Reading the interface between a minibinder and a CENP-V/GFA domain

A proline, with its rigid ring, closes the sequence of our target, a CENP-V/GFA domain-containing protein. It belongs to a site made of strands and loops, against which a helical minibinder of 79 residues is modelled.

Target sequence: MTFPIQGSCQCGQVTYKLLSEPLMVVACHCKECQKLSTSAFSITALVNADTVEFNGEMKEWIRVAESGNLNGAKFCPTCGNRIYHFNPAEPDKIKLKPSNLSDTGIIHPVAHVWVSEKQDWYVIPEGVAVYDKQP

Starting binder sequence: NKAGRRIEDRAEFRAFARIRIDAMYAMFDDDPDLLKGETARENLARHVDSFVHFVEAIANQKGYELTEDQKAEVARMIQ

A model of the two together, with the target as the first chain:
């Protein structure tokens, strides 16, 4: 794996560098993840915040989970591309949306979660951990 | 069919496990994409086995195979 790896939003206004390997990569099949990704599932790379350098303007959207915790999303205000998610109370780690990396060779989900909501046509590769909901 | 390597040094194993347990709490505690469901902290009894299996999955992805004693230690570290 060769770091740093560059990433950008669709219009190029937001750019970032990933400086080291993610802590984990997960694929989530829940209906909300299908909506946010406009795809069969979302992919998330959990990273330490200090391993990513961002440039450009990002806008944020804050939502409240059923627990009362805040859930934030950062996105490019020009093209709408989602960049990362975060919990304001846990600033040390962020949830990068890694498909906008220039080299996607690091994207190997260790697990598929919420497969109880998976689109039927998609077949999960053999040998990867699978969970009906979250672990 | 592969033969997994072992993490023989106990300190190295515990550091590996701690990092991954903490990462799982960060990833799955109030999954921001769902805004609903059960937090890891709220469902510890049902959760411990799933966390152990997840840590094992990460180890396997890196070419390591955890022993039964090591899986039991991960379970103790979660609790």
């Amino acid at each position: 794996m060769t770091f740093p790896i560059q990433g950008s939003c669709q219009c190029g206004q937001v750019t970032y560098k990933l400086l080291s390997e993610p802590l984990m990569v997960v694929a989530c099949h829940c209906k909300e993840c299908q909506k946010l990704s406009t795809s069969a599932f979302s992919i998330t790379a959990l990273v330490n915040a200090d391993t990513v350098e961002f440039n450009g303007e990002m806008k944020e959207w804050i939502r409240v989970a059923e627990s009362g915790n805040l859930n934030g999303a950062k996105f490019c205000p020009t093209c709408g591309n989602r960049i990362y998610h975060f919990n304001p109370a846990e600033p040390d780690k962020i949830k990068l949306k890694p498909s906008n990396l220039s080299d996607t060779g690091i994207i190997h989900p260790v697990a598929h979660v919420w497969v109880s909501e998976k689109q039927d046509w998609y077949v999960i590769p053999e040998g990867v951990a699978v969970y009906d909901k979250q672990p | 069919n592969k033969a997994g390597r072992r993490i023989e040094d106990r300190a190295e194993f515990r550091a590996f496990a701690r990092i991954r347990i903490d990462a799982m709490y960060a990833m799955f505690d109030d999954d921001p994409d769902l805004l609903k469901g059960e937090t890891a902290r709220e469902n510890l009894a049902r959760h411990v086995d799933s966390f152990v299996h997840f840590v094992e999955a990460i180890a396997n992805q890196k070419g390591y195979e955890l022993t039964e004693d090591q899986k039991a230690e991960v379970a103790r570290m979660i609790q």

Every structure here is a model, and every verdict on binding is a prediction drawn from that model, not a measurement. Each design adds mutations to the current lead, the best binder so far, which at first is the starting sequence.

1. Problem: Is the design with E38->T and Q61->M predicted to be a stronger binder? Solution: No, a weaker one. Loop residue E38 makes a backbone hydrogen bond to target Q134, whereas threonine finds no lasting partner. In helix 3, methionine still rests on target V110 but lacks glutamine's hydrogen bond to the backbone of target H108. Either mutation could be responsible, and neither is kept.

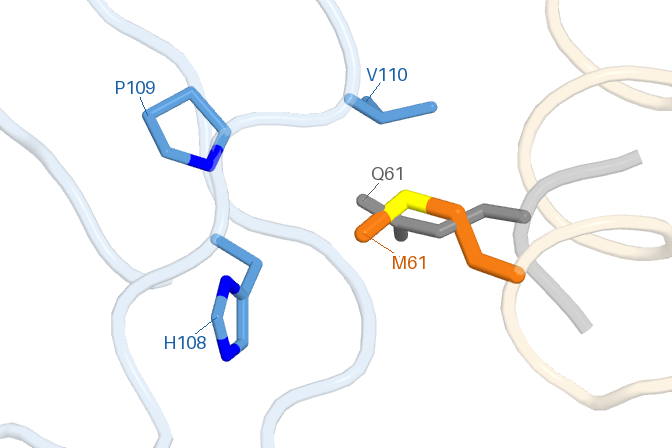
Q61->M beside target H108, P109 and V110, with the old side chain gray, the new one orange and target residues blue. Throughout, dashed lines are the polar contacts of just the one model drawn; some don't hold up in repeat predictions, and the text doesn't count them.

2. Problem: For predicted binding, is K36->R an upgrade or a downgrade? Solution: Neither; it is a sideways move, and lysine stays. This loop position trades contact with target E66 for packing against target W114 and a salt bridge to target E117. Binder G37 meanwhile loses its backbone hydrogen bond to target E66, so gains and losses may cancel.

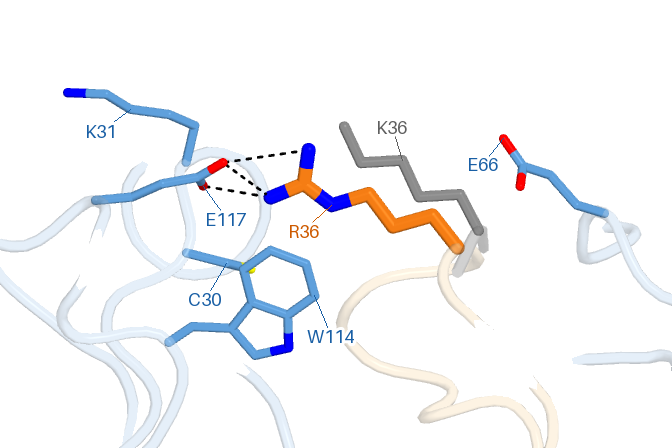
K36->R with target E66, W114 and E117.

3. Problem: Does A26->L improve complementarity at the modelled interface? Solution: No, predicted binding is essentially unchanged, so alanine remains. In helix 1, leucine keeps the contact with target K93 and the backbone hydrogen bond to target K95, but touches target E90 in place of L46. Binder D30 loses hydrogen bonds to target S67 and N69. The added bulk seems only to redistribute contacts.

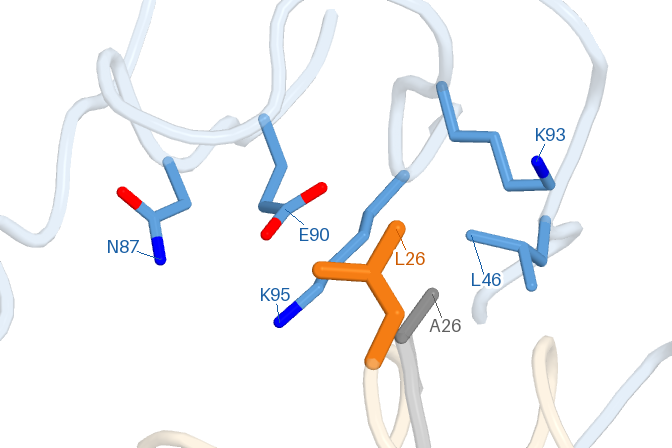
A26->L among target L46, E90, K93 and K95.

4. Problem: True or false: the F28->Y design is predicted to bind less tightly than the current lead. Solution: True, and it is set aside. The helix 1 phenylalanine lies against target V26, V113 and P135. Tyrosine touches only target Q134 and P135, and the binder shifts. Its hydroxyl is probably a poor match for the nonpolar valines.

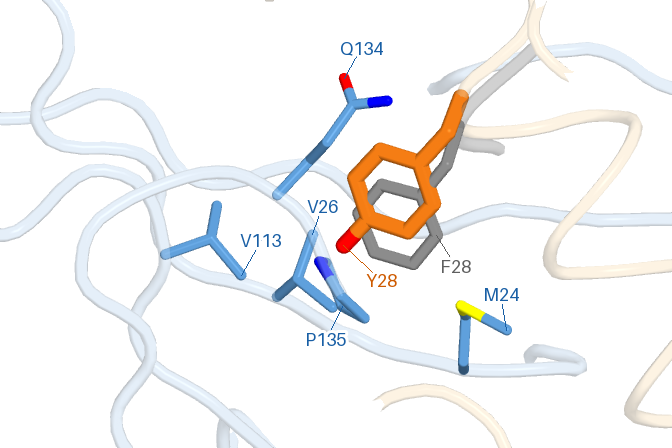
F28->Y with target V26, V113, Q134 and P135.

5. Problem: Is the L35->K design expected to be a stronger binder? Solution: Yes, far stronger, and it becomes the current lead. The loop leucine lies against target R63, A65 and N71, with a backbone hydrogen bond to target E66, while lysine merely grazes target S67. However, the binder settles into a new position, where its D29 gains a salt bridge to target K95 and hydrogen bonds to target N69 and N87. The benefit plausibly comes from this rearrangement, since the lysine itself touches so little.

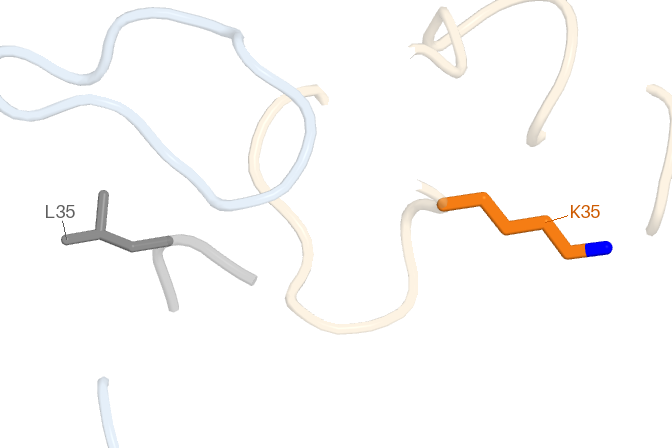
L35->K, with the old binder overlaid on the new pose and no target residue near enough to draw.

6. Problem: Is H53->W a predicted upgrade or downgrade for binding? Solution: A large downgrade, so histidine stays. From helix 3, histidine hydrogen-bonds to target Y131. Tryptophan replaces that bond with packing against target A129 and Y131, and binder G37 loses its backbone pairing with target S67. A compact polar ring apparently suits this spot better than a broad one.

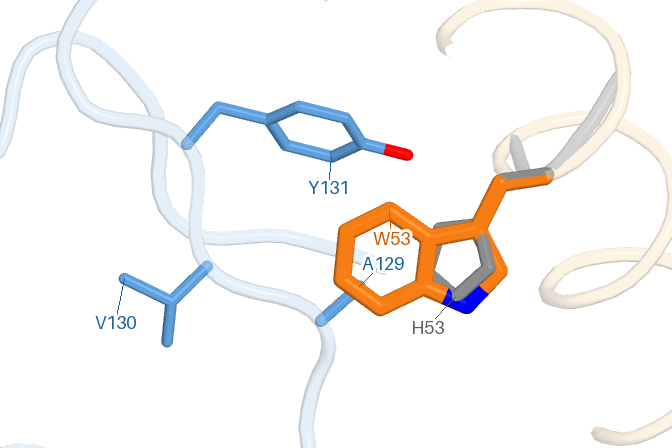
H53->W beside target A129, V130 and Y131.

7. Problem: Does Q61->E improve the fit to the target? Solution: No, predicted binding worsens, and glutamine is retained. Its amide hydrogen-bonds to the backbone of target H108 while the side chain leans on target V110. Glutamate hardly reaches either. Like the methionine of design 1, it has no side-chain hydrogen to donate, which suggests this helix 3 position needs a donor.

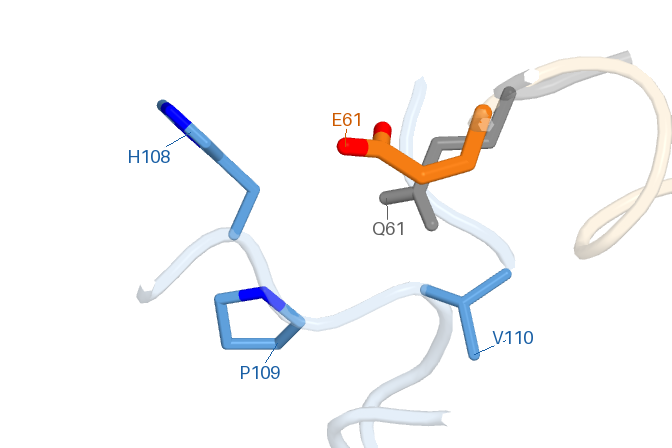
Q61->E beside target H108, P109 and V110.

8. Problem: True or false: combining D33->F with N43->K loosens predicted binding relative to the current lead. Solution: True, and both are dropped. Loop residue D33 touches target W114, forms a salt bridge with target K133 and hydrogen-bonds to target Q134. Binder N43, in helix 2, bonds to the same glutamine. Neither replacement holds a contact, and binder D31 lets go of target W114. Losing this polar network probably matters, though the blame cannot be divided.

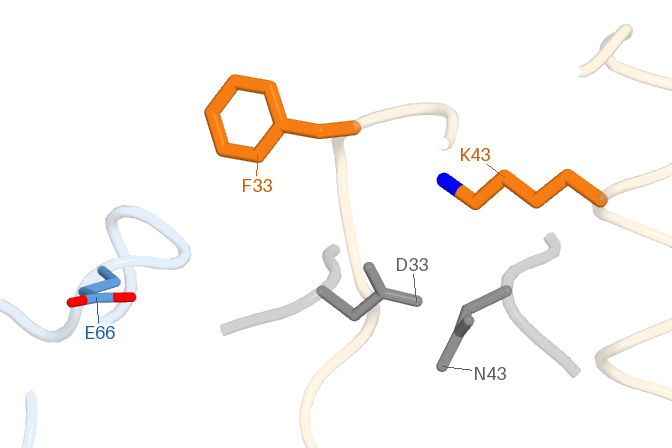
D33->F and N43->K with target E66, the old binder overlaid on the new pose.

9. Problem: Do D31->G and E38->K make a stronger binder in the model? Solution: No, a weaker one, so the current lead stands. Both sit in the binder's loop. D31 hydrogen-bonds to target W114 and nestles against it and target Q134, contacts that glycine largely forfeits. Binder E38 only brushes target S67, and lysine holds nothing. The aspartate looks like the greater loss, but this pair cannot prove it.

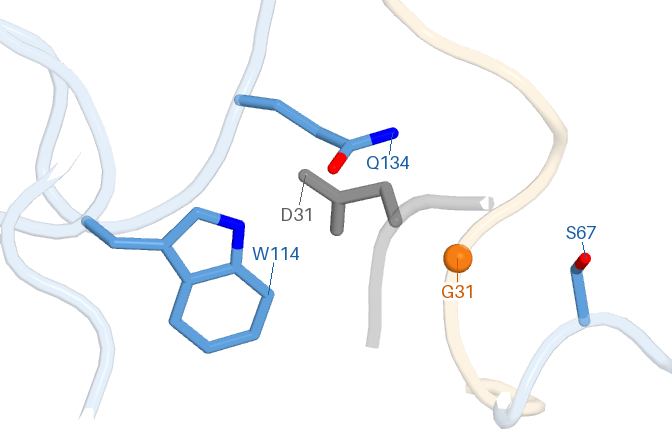
D31->G with target S67, W114 and Q134.

10. Problem: Is D33->N an upgrade or a downgrade in computed binding? Solution: A downgrade, and aspartate stays. Asparagine turns the loop's salt bridge with target K133 into a hydrogen bond and gives up target W114 and Q134. Binder D30 also loses its salt bridge to target K95. Because the two side chains are so alike in shape, the negative charge is probably what counts.

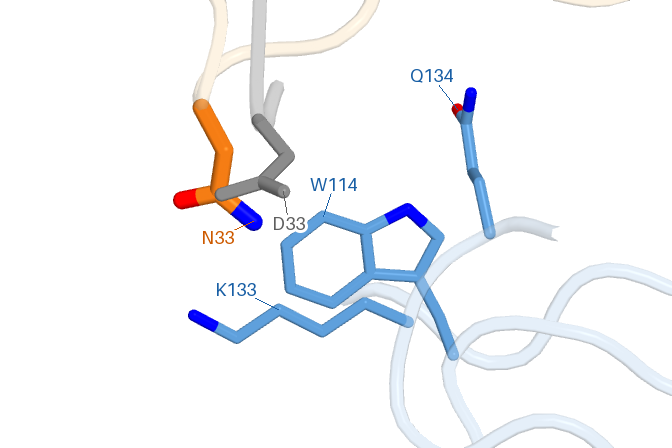
D33->N with target W114, K133 and Q134.

11. Problem: Do L34->N and H53->W together improve complementarity? Solution: No, predicted binding worsens, and neither is carried forward. The loop leucine's contact with target S67 disappears with asparagine. In helix 3, tryptophan again lies against target Y131 without histidine's hydrogen bond. Design 6 makes tryptophan the likely culprit, while the effect of L34->N alone remains unknown.

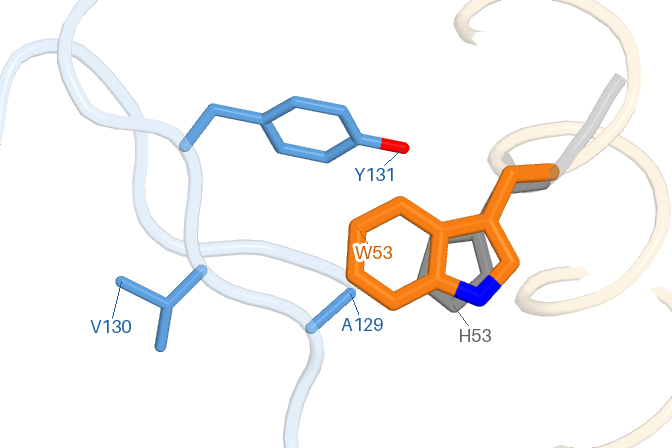
H53->W in the paired design, with target A129, V130 and Y131.

12. Problem: True or false: the design with E38->K and K62->L is expected to bind less tightly than the current lead. Solution: True, so it is discarded. Leucine removes the salt bridge from helix 3 to target E21 and offers no contact in return. In the loop, lysine loses glutamate's faint touch on target S67. Binder A26 and M27 also lose backbone hydrogen bonds to target K95. Any of these losses could contribute.

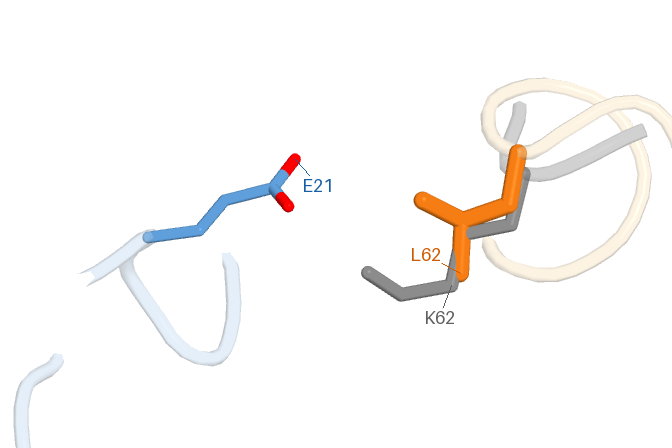
K62->L with target E21.

13. Problem: Is the F54->I design predicted to bind more strongly? Solution: No, more weakly, and phenylalanine remains. Its ring extends from helix 3 across target M24, V110, A111, Y131 and P135, whereas isoleucine reaches only the last two. Being hydrophobic is apparently not enough, as this wide patch seems to need the ring's reach.

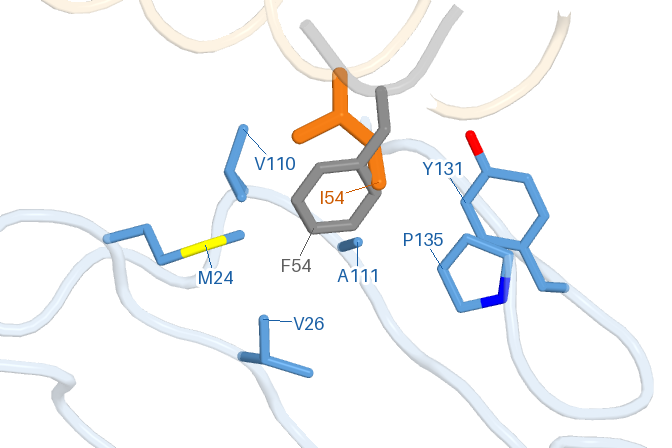
F54->I among target M24, V110, A111, Y131 and P135.

14. Problem: For modelled binding, is D30->Q an upgrade or a downgrade? Solution: Neither, so the current lead is unchanged. The loop aspartate hydrogen-bonds to target N71 and forms a salt bridge with target K95. Glutamine instead hydrogen-bonds to that lysine and to the backbone of target L70, while touching target N71 and N87. These contacts may make up for the missing charge.

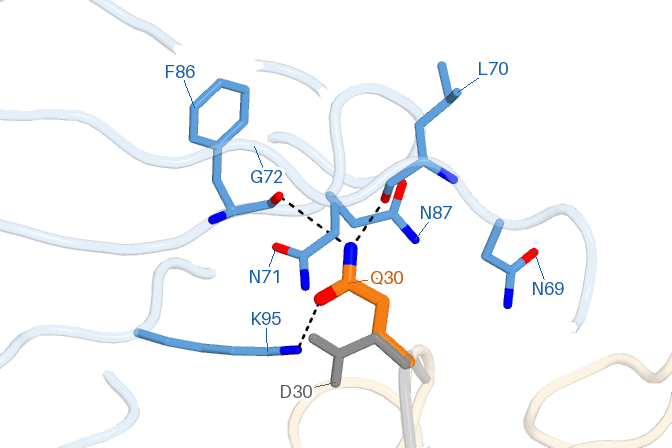
D30->Q with target L70, N71, N87 and K95.

15. Problem: Does S50->G improve complementarity with the target? Solution: Yes, predicted binding improves, and this design becomes the current lead. Serine in helix 3 sits against target P135, while glycine only skims target Y131 and P135. Binder F28 gains contact with target Q134, and binder D31 hydrogen-bonds to it. Removing the side chain may give the target's tail room to settle, though the contacts alone do not establish why.

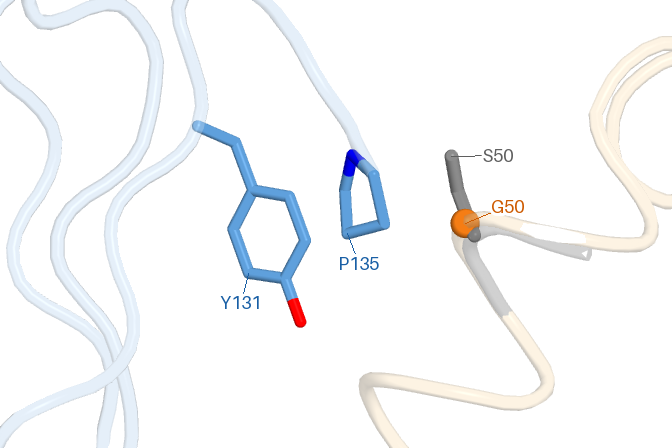
S50->G beside target Y131 and P135.

16. Problem: True or false: F51->Q gives looser predicted binding than the current lead. Solution: True, far looser, and phenylalanine stays. Both side chains reach target P135 from helix 3, and glutamine even adds a hydrogen bond to its backbone, although binder D31 loses its bond to target Q134. These changes hardly explain so large a drop. The ring may also support the binder's own fold.

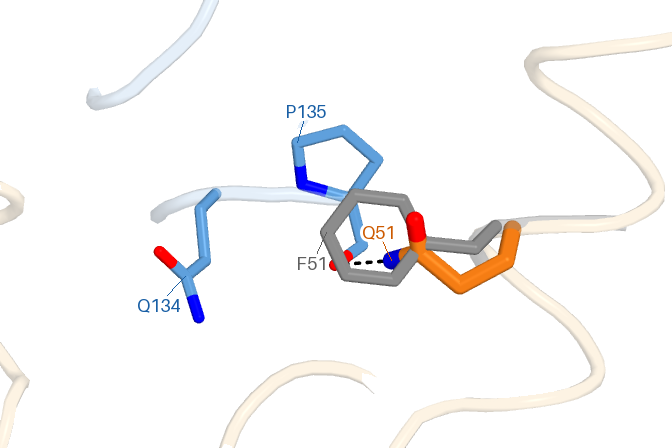
F51->Q beside target Q134 and P135.

17. Problem: Is the P32->F design a stronger binder by prediction? Solution: No, it is weaker, so proline is kept. Proline fits against target C30 and W114, while phenylalanine retains only the tryptophan. Binder D30 loses its salt bridge to target K95, and binder G37 its backbone pairing with target S67. Proline's stiffness probably helps hold the loop in shape.

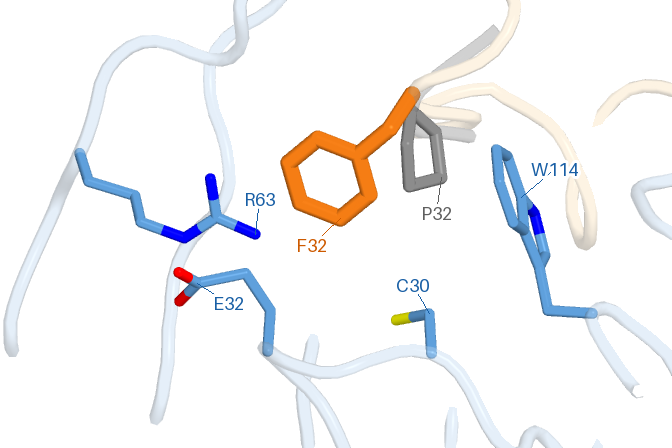
P32->F with target C30, E32, R63 and W114.

18. Problem: Is the design with R20->Y and N43->F a predicted upgrade or downgrade? Solution: An upgrade, and it becomes the current lead. In helix 1, arginine scarcely meets target L23 and M24, whereas tyrosine rests against that leucine. In helix 2, phenylalanine exchanges asparagine's hydrogen bond to target Q134 for packing, and binder H47 picks up a hydrogen bond to that glutamine. The added aromatic surface plausibly helps, but neither mutation can be credited alone.

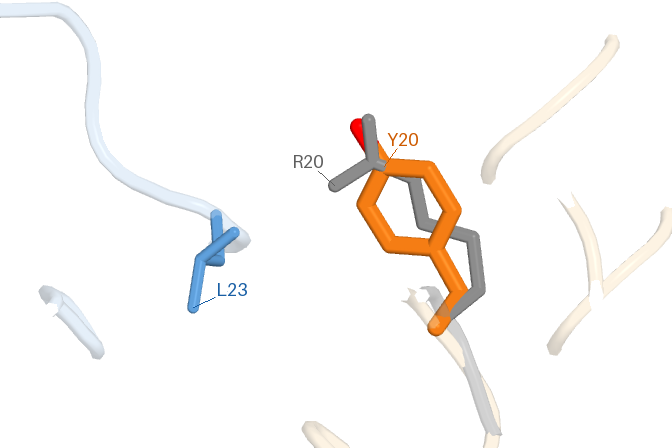
R20->Y beside target L23.

The best design overall carries R20->Y, L35->K, N43->F and S50->G. It is predicted to bind far better than the start, and its interface is modelled with confidence.

Final binder sequence: NKAGRRIEDRAEFRAFARIYIDAMYAMFDDDPDLKKGETAREFLARHVDGFVHFVEAIANQKGYELTEDQKAEVARMIQ

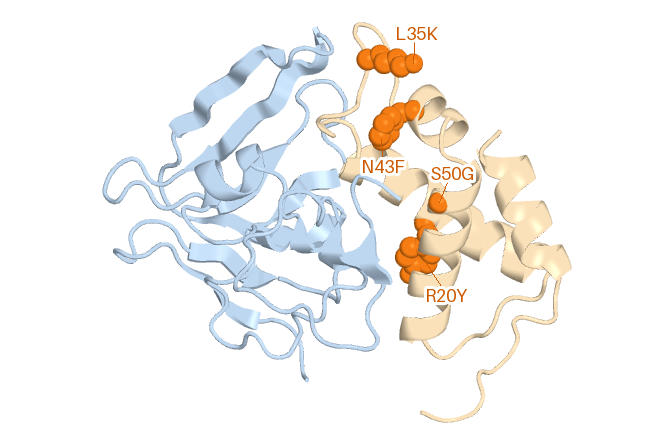
The whole final complex, with the target pale blue, the binder pale orange and side chains that differ from the start as orange spheres.

What, then, does this target want? The predictions favor phenylalanines at binder positions 28, 51 and 54, gathered around target P135, with the last also spanning the nonpolar patch at target M24, V26 and V110. They prefer glycine to serine at nearby position 50, and favor aromatic rings at 20 and 43, tested only as a pair. Binder M27 covers target M24, V26, T44 and L46, though no design tests its importance.

For polar contacts, the predictions favor binder H53 facing target Y131, and the donor Q61 facing the backbone of target H108. In the binder's loop they favor proline at 32, aspartate at 33 and lysine over leucine at 35, in an arrangement that brings binder D29 to target K95 and binder D31 to target W114. Binder positions 26, 30 and 36 tolerate the substitutions tried.

The changes to avoid, by these predictions, are making the phenylalanine cluster smaller or more polar, putting tryptophan at 53, neutralizing 33 and removing the donor at 61. A new contact is worth having only if the rest of the modelled interface holds together around it.